# Nanobody substitutions against the sulfur carrier SoxY

This site on the thiosulfate oxidation carrier protein SoxY, from Methylomonas, is mostly β-strand, with nonpolar side chains interspersed among polar and charged ones. A binder has to cover the greasy parts without stranding charges or backbone groups that would otherwise be bonded to water. Here the binder was a 125-residue nanobody. All complexes were modelled, and every binding outcome is a prediction drawn from them, not a measurement.

Target sequence: MQRRNFIRHLISLTLIPPFLQPRLAHAAWPSEHFAGGDFASRFEQLFGGQTIIDSPEINITLPDIAENGAVVPITIDSELERIERLYIWVEKNPTPLAAEFELSPEIAVFLTARIKMAESCNVVVIARQGQRLLRNQQWVKVMQGGCGTG

Starting nanobody: QVQLQESGGGLVQAGGSLRLSCAASGRTISTYHMGWFRKAPGKEREFVAAIIVEGDSTYYADSVKGRFAFSRDNAKNTVYLQMNSLKPEDTAVYYCVAVDSDGVFLRSANPDGYWGQGTQVTVSS

Numbering runs sequentially along each chain, with no antibody scheme. Substitutions were all in the nanobody, and each mutant was compared with the working design, the best up to that point.

## 1. Pro111→Glu

Pro111, in CDR3, had no stable contact with SoxY. Glutamate was predicted to be tolerated and was not carried forward. The binder shifted, but the new side chain found no lasting partner either.

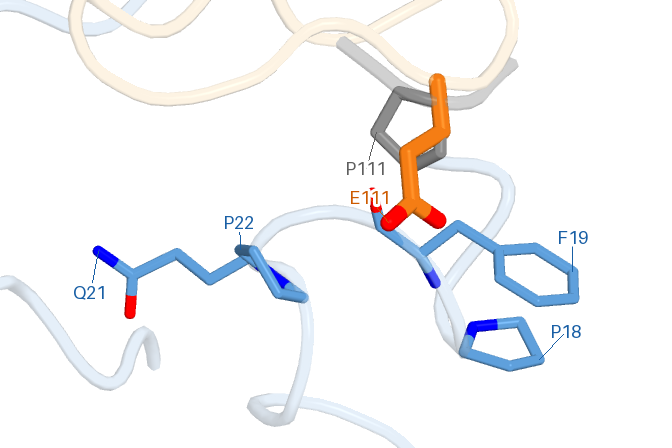
Pro111→Glu with SoxY Phe19, Gln21 and Pro22, showing the old side chain in gray, the new one in orange and target residues in blue. Throughout, dashed lines are the polar contacts of just the one model drawn; a bond that most other predictions lack is treated as absent in the text.

## 2. Ala109→Thr

Ala109, also in CDR3, had no persistent hold on the target. The calculation was indifferent to threonine, so alanine stayed. The added hydroxyl and methyl groups made no regular contact.

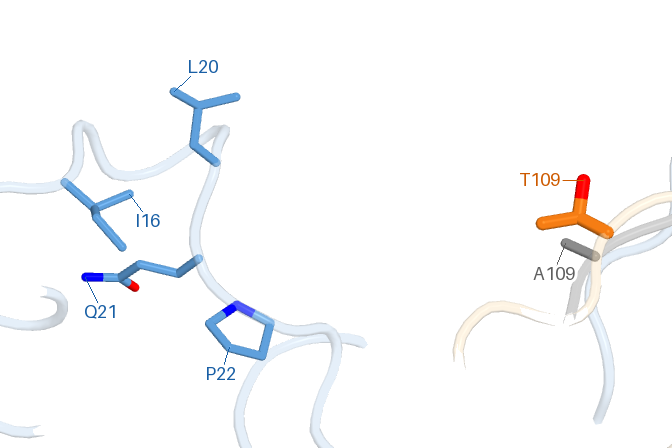
Ala109→Thr with SoxY Leu20, Gln21 and Pro22.

## 3. Phe105→Ser

Phe105 of CDR3 lay against SoxY Phe110 and Thr112 and shared a backbone hydrogen bond with Thr112. Serine was predicted to diminish binding and was dropped. The mutant could not be placed reliably, perhaps because a small polar residue left the ring's nonpolar seat unfilled.

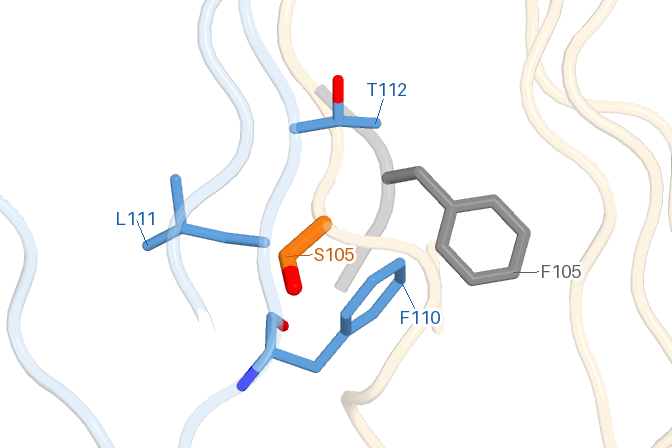
Phe105→Ser laid onto the earlier pose, with SoxY Phe110, Leu111 and Thr112.

## 4. Pro111→Asp

This mutant again replaced the CDR3 proline that lacked a regular partner. Predicted binding was essentially unchanged, and proline remained. Like glutamate, aspartate moved the pose without engaging SoxY, suggesting that this position contributed little.

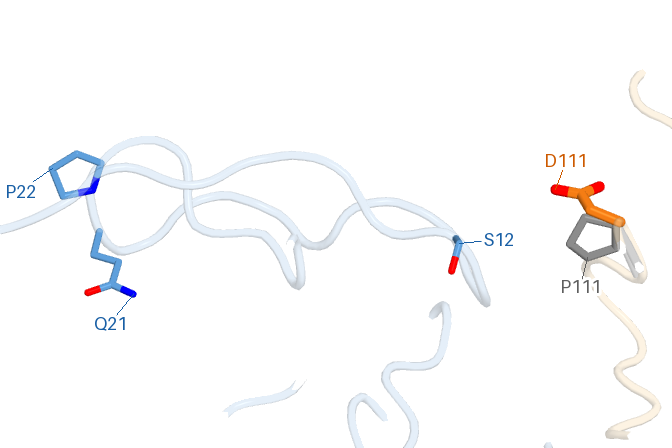
Pro111→Asp with SoxY Ser12, Gln21 and Pro22.

## 5. Ser101→Gln

Ser101 of CDR3 hydrogen-bonded through its backbone to SoxY Arg114. Glutamine was predicted to be advantageous, and this mutant became the working design. In a shifted pose, Gln101 rested against Arg114. Its greater length may have let it cover more of the arginine while remaining polar.

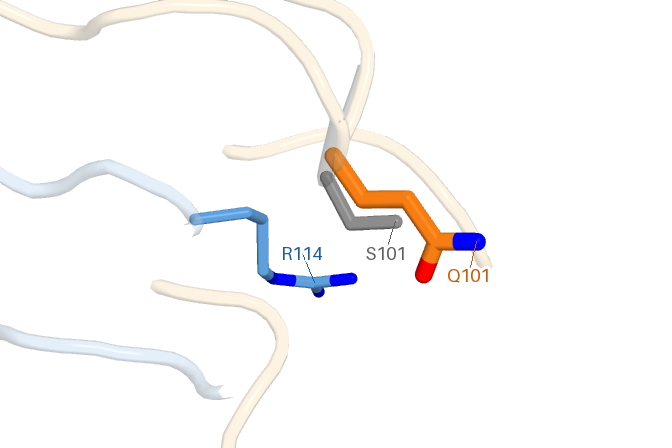
Ser101→Gln with SoxY Arg114.

## 6. His33→Arg

His33, in CDR1, touched SoxY Thr112. The arginine mutant was far less likely to bind, by the model, and was discarded. No dependable pose emerged. A long cation may have crowded this spot or been repelled by the target's Arg114.

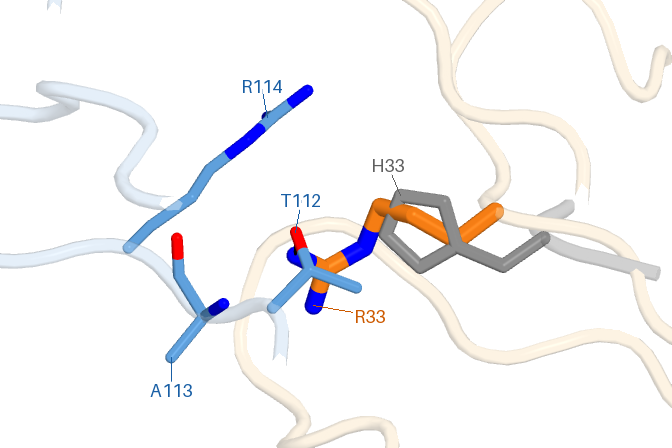
His33→Arg with SoxY Thr112, Ala113 and Arg114.

## 7. Phe105→Thr

Threonine replaced the CDR3 ring that met SoxY Phe110 and Thr112. The calculation strongly disfavored it, and phenylalanine stayed. The binder's placement became uncertain; like serine, threonine probably offered too little surface.

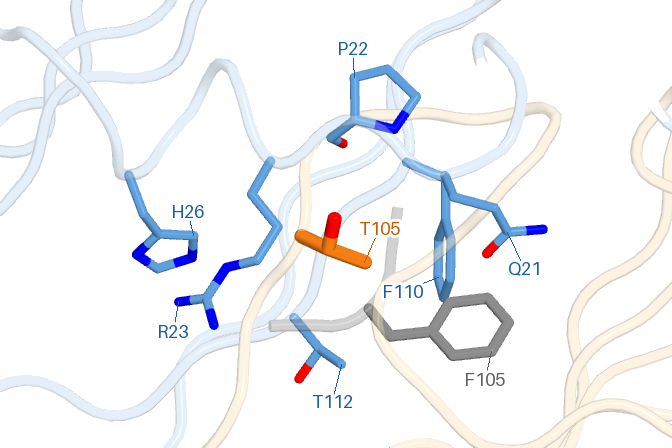
Phe105→Thr laid onto the earlier pose, with SoxY Phe110 and Thr112.

## 8. Phe105→Val

Valine took the same position beside SoxY Phe110 and Thr112. It was predicted to be severely damaging and was rejected. Again there was no trustworthy pose. Since valine is nonpolar, hydrophobicity alone seemed insufficient, and the ring's size or flat shape probably mattered.

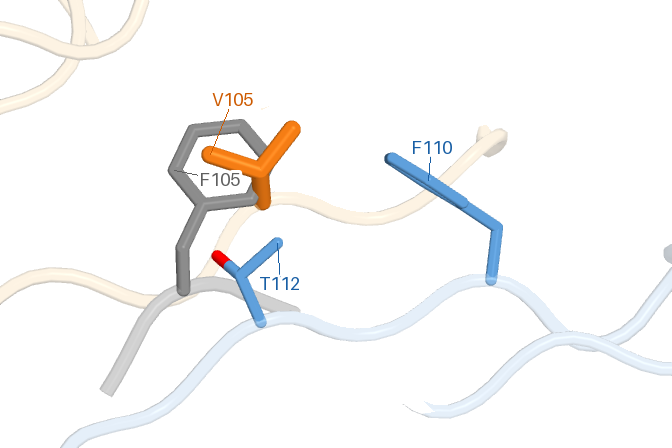
Phe105→Val with SoxY Phe110 and Thr112.

## 9. Ala50→Arg

Ala50, in CDR2, sat against SoxY Phe110. Arginine was predicted to diminish binding sharply, so alanine was retained. The complex could not be modelled with confidence. A space suited to a methyl group probably could not take a bulky, charged chain.

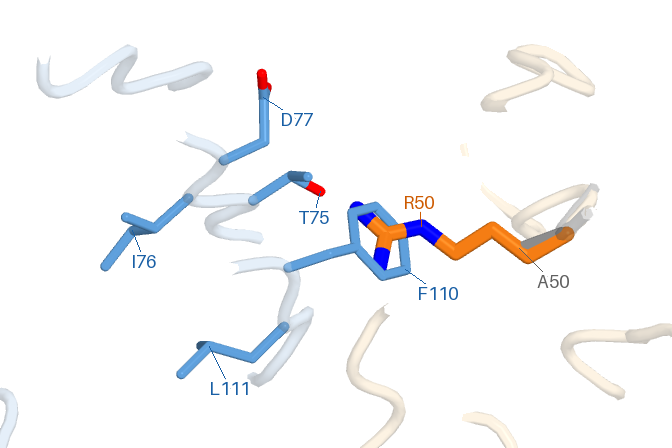
Ala50→Arg laid onto the earlier pose, with SoxY Thr75, Asp77 and Phe110.

## 10. Asp102→Phe

Asp102 of CDR3 formed a salt bridge with SoxY Arg114. Phenylalanine was predicted to be tolerated, with no real gain, and was not adopted. The ring leaned on the target's Val71 and Arg114, which may have offset the lost charge pair.

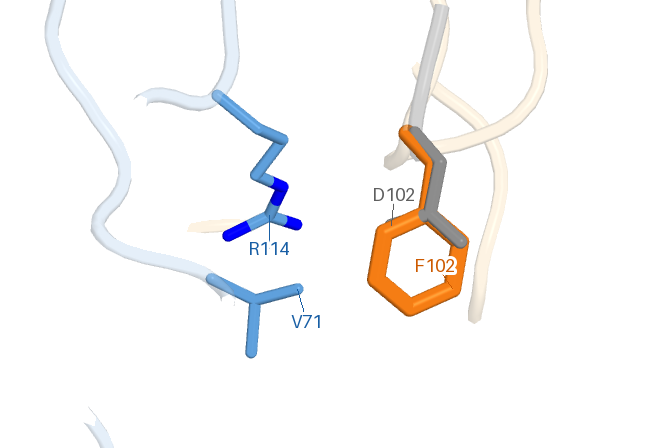
Asp102→Phe with SoxY Val71 and Arg114.

## 11. Leu106→Met

Leu106, in CDR3, touched SoxY Leu111. Methionine was predicted to boost binding greatly and joined Gln101 in the working design.

Met106 still met SoxY Leu111, but the binder shifted. Its Asp102 now pressed against the target's Arg114, while its Ser108 reached the target's Leu103 and made a backbone hydrogen bond to Ser104. The flexible, unbranched methionine may have let the whole loop settle more closely.

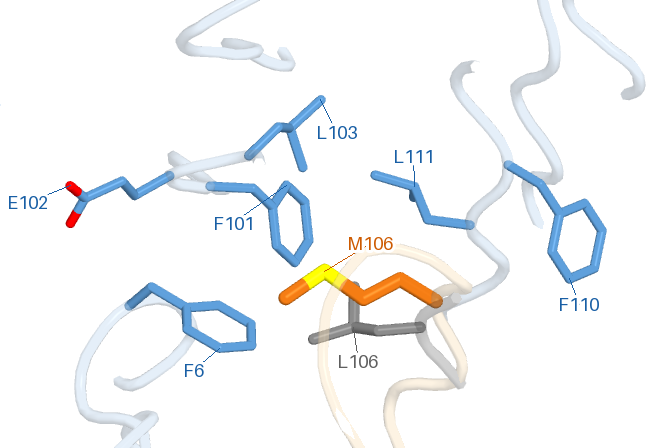
Leu106→Met, the old binder laid onto the new pose, with SoxY Phe101, Leu103 and Leu111.

## 12. Arg107→Leu

Arg107 of CDR3 lay along SoxY Ile107, Ala108 and Phe110. Its side chain hydrogen-bonded to the Ala108 backbone, and its main chain paired with that of Phe110. Leucine was disfavored by the calculation and set aside.

Leu107 kept those neighbors and the main-chain pairing but could not bond to Ala108. The pose moved, and the contacts that binder Asp102 and Ser108 had just gained disappeared. The side-chain hydrogen bond may have helped hold the loop in place.

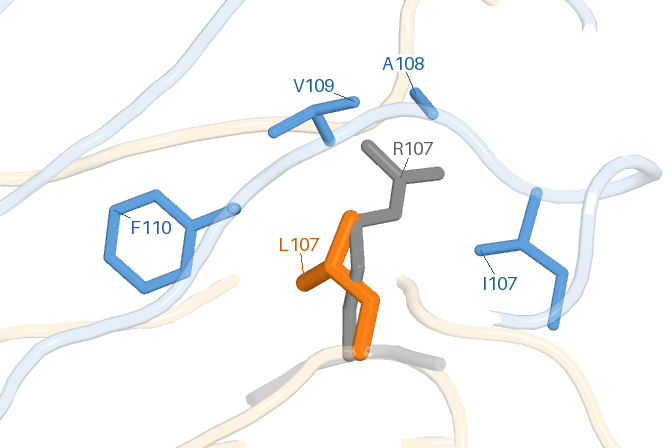
Arg107→Leu with SoxY Ile107, Ala108 and Phe110.

## 13. Phe105→Asn

In the working design, Phe105 still touched SoxY Phe110 and was backbone-bonded to Thr112. With asparagine the nanobody was much less likely to bind, by the model, so the ring stayed. As with the other smaller replacements, no convincing pose was found, consistent with a need for a broad nonpolar face.

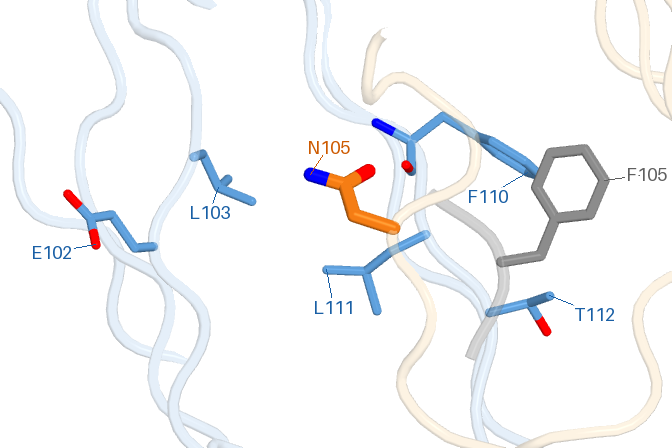
Phe105→Asn laid onto the earlier pose, with SoxY Phe110, Leu111 and Thr112.

## 14. Glu54→Asp

Glu54, in CDR2, touched SoxY Pro73 and formed a salt bridge with Arg114. Aspartate was predicted to be damaging and was not kept. Both interactions survived, but the pose changed and binder Ser108 lost touch with SoxY Leu103. The shorter acid may have pulled the nanobody out of position to reach the arginine.

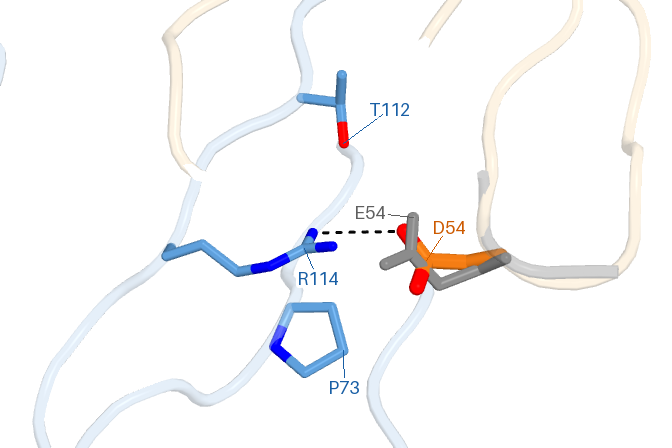
Glu54→Asp with SoxY Pro73, Thr112 and Arg114.

## 15. Arg107→Asn

Asparagine replaced the CDR3 arginine that ran along SoxY Ile107, Ala108 and Phe110 and bonded to the backbone there. The calculation favored it, and it entered the working design.

Asn107 touched the target's Ile107 and Phe110, kept the main-chain pairing, and hydrogen-bonded its side chain to the backbone of both Ala108 and Phe110. Binder Ile52 gained contact with SoxY Thr75 and Phe110, and binder Ser108 added a side-chain bond to the backbone of SoxY Ser104. Taken with leucine, this suggested that hydrogen bonding mattered here more than charge or bulk.

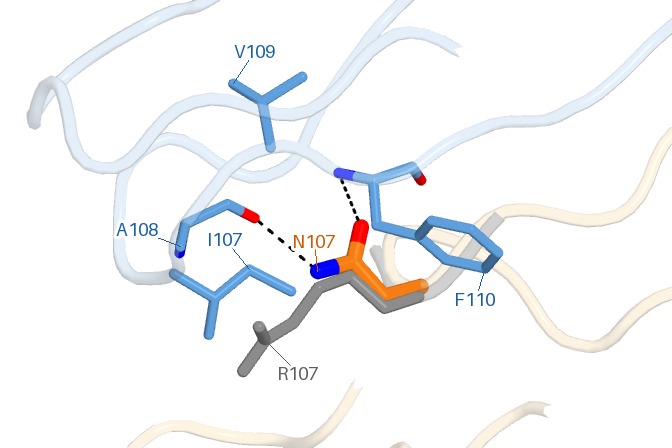
Arg107→Asn with SoxY Ile107, Ala108 and Phe110.

## 16. Tyr59→Thr

Tyr59 of CDR2 spanned SoxY Thr75, Asp77 and Phe110. Threonine was predicted to diminish binding, and tyrosine was retained. Thr59 reached only Phe110. Binder Phe47 and Ala50 also lost that ring, and Ile52 lost SoxY Thr75, so the tyrosine probably supported the surrounding patch.

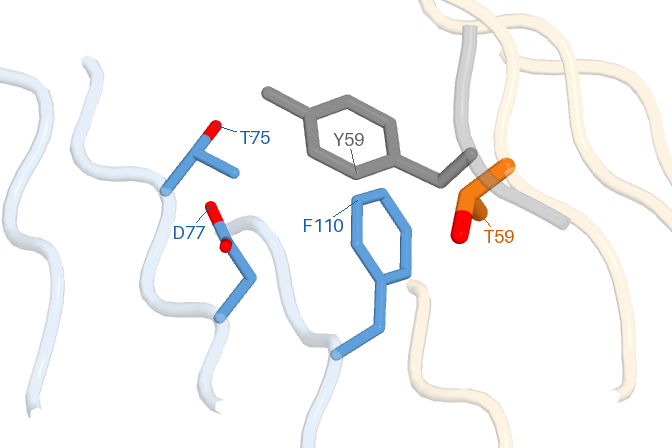
Tyr59→Thr with SoxY Thr75, Asp77 and Phe110.

## 17. Val104→Thr

Val104, in CDR3, rested on SoxY Phe101. Threonine was predicted to be neutral, and valine stayed. The contact persisted, probably because the two side chains have nearly the same shape.

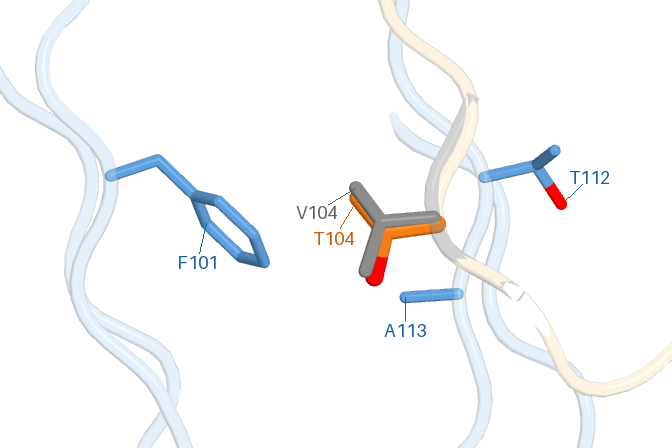
Val104→Thr with SoxY Phe101, Thr112 and Ala113.

## The resulting design

The best design was mutant 15, carrying Ser101→Gln/Leu106→Met/Arg107→Asn. It had a confidently modelled interface and was far more likely to bind, by the model, than the starting nanobody.

Final nanobody: QVQLQESGGGLVQAGGSLRLSCAASGRTISTYHMGWFRKAPGKEREFVAAIIVEGDSTYYADSVKGRFAFSRDNAKNTVYLQMNSLKPEDTAVYYCVAVDQDGVFMNSANPDGYWGQGTQVTVSS

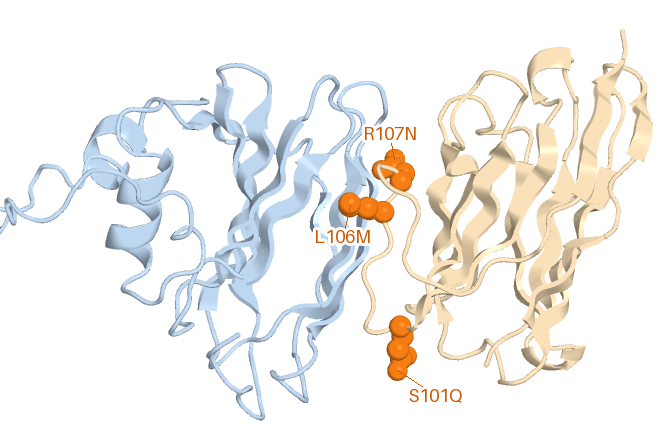
The final complex, with SoxY in pale blue, the nanobody in pale orange and the substituted side chains as orange spheres.

## What the predictions favor against SoxY

The predictions favored a close, largely nonpolar enclosure of SoxY Phe110, supplied by binder Phe47, Ala50, Ile52, Tyr59 and Phe105. Position 105 appeared to need its aromatic ring, position 59 the reach of tyrosine, and position 50 a small side chain.

Along the neighboring strand, they favored CDR3 backbone pairing with SoxY Phe110 and Thr112. Flexible methionine suited binder position 106, against the target's Phe101 and Leu111, and a compact amide at 107 satisfied the target's backbone. Around SoxY Arg114, the model preferred glutamine at binder position 101 and the longer acid at 54. Binder positions 102, 104, 109 and 111 accepted the substitutions tried without predicted gain.

The changes to avoid, on these predictions, were arginine at binder position 33 or 50, smaller residues at 59 or 105, a shortened acid at 54, and a side chain unable to hydrogen-bond at 107.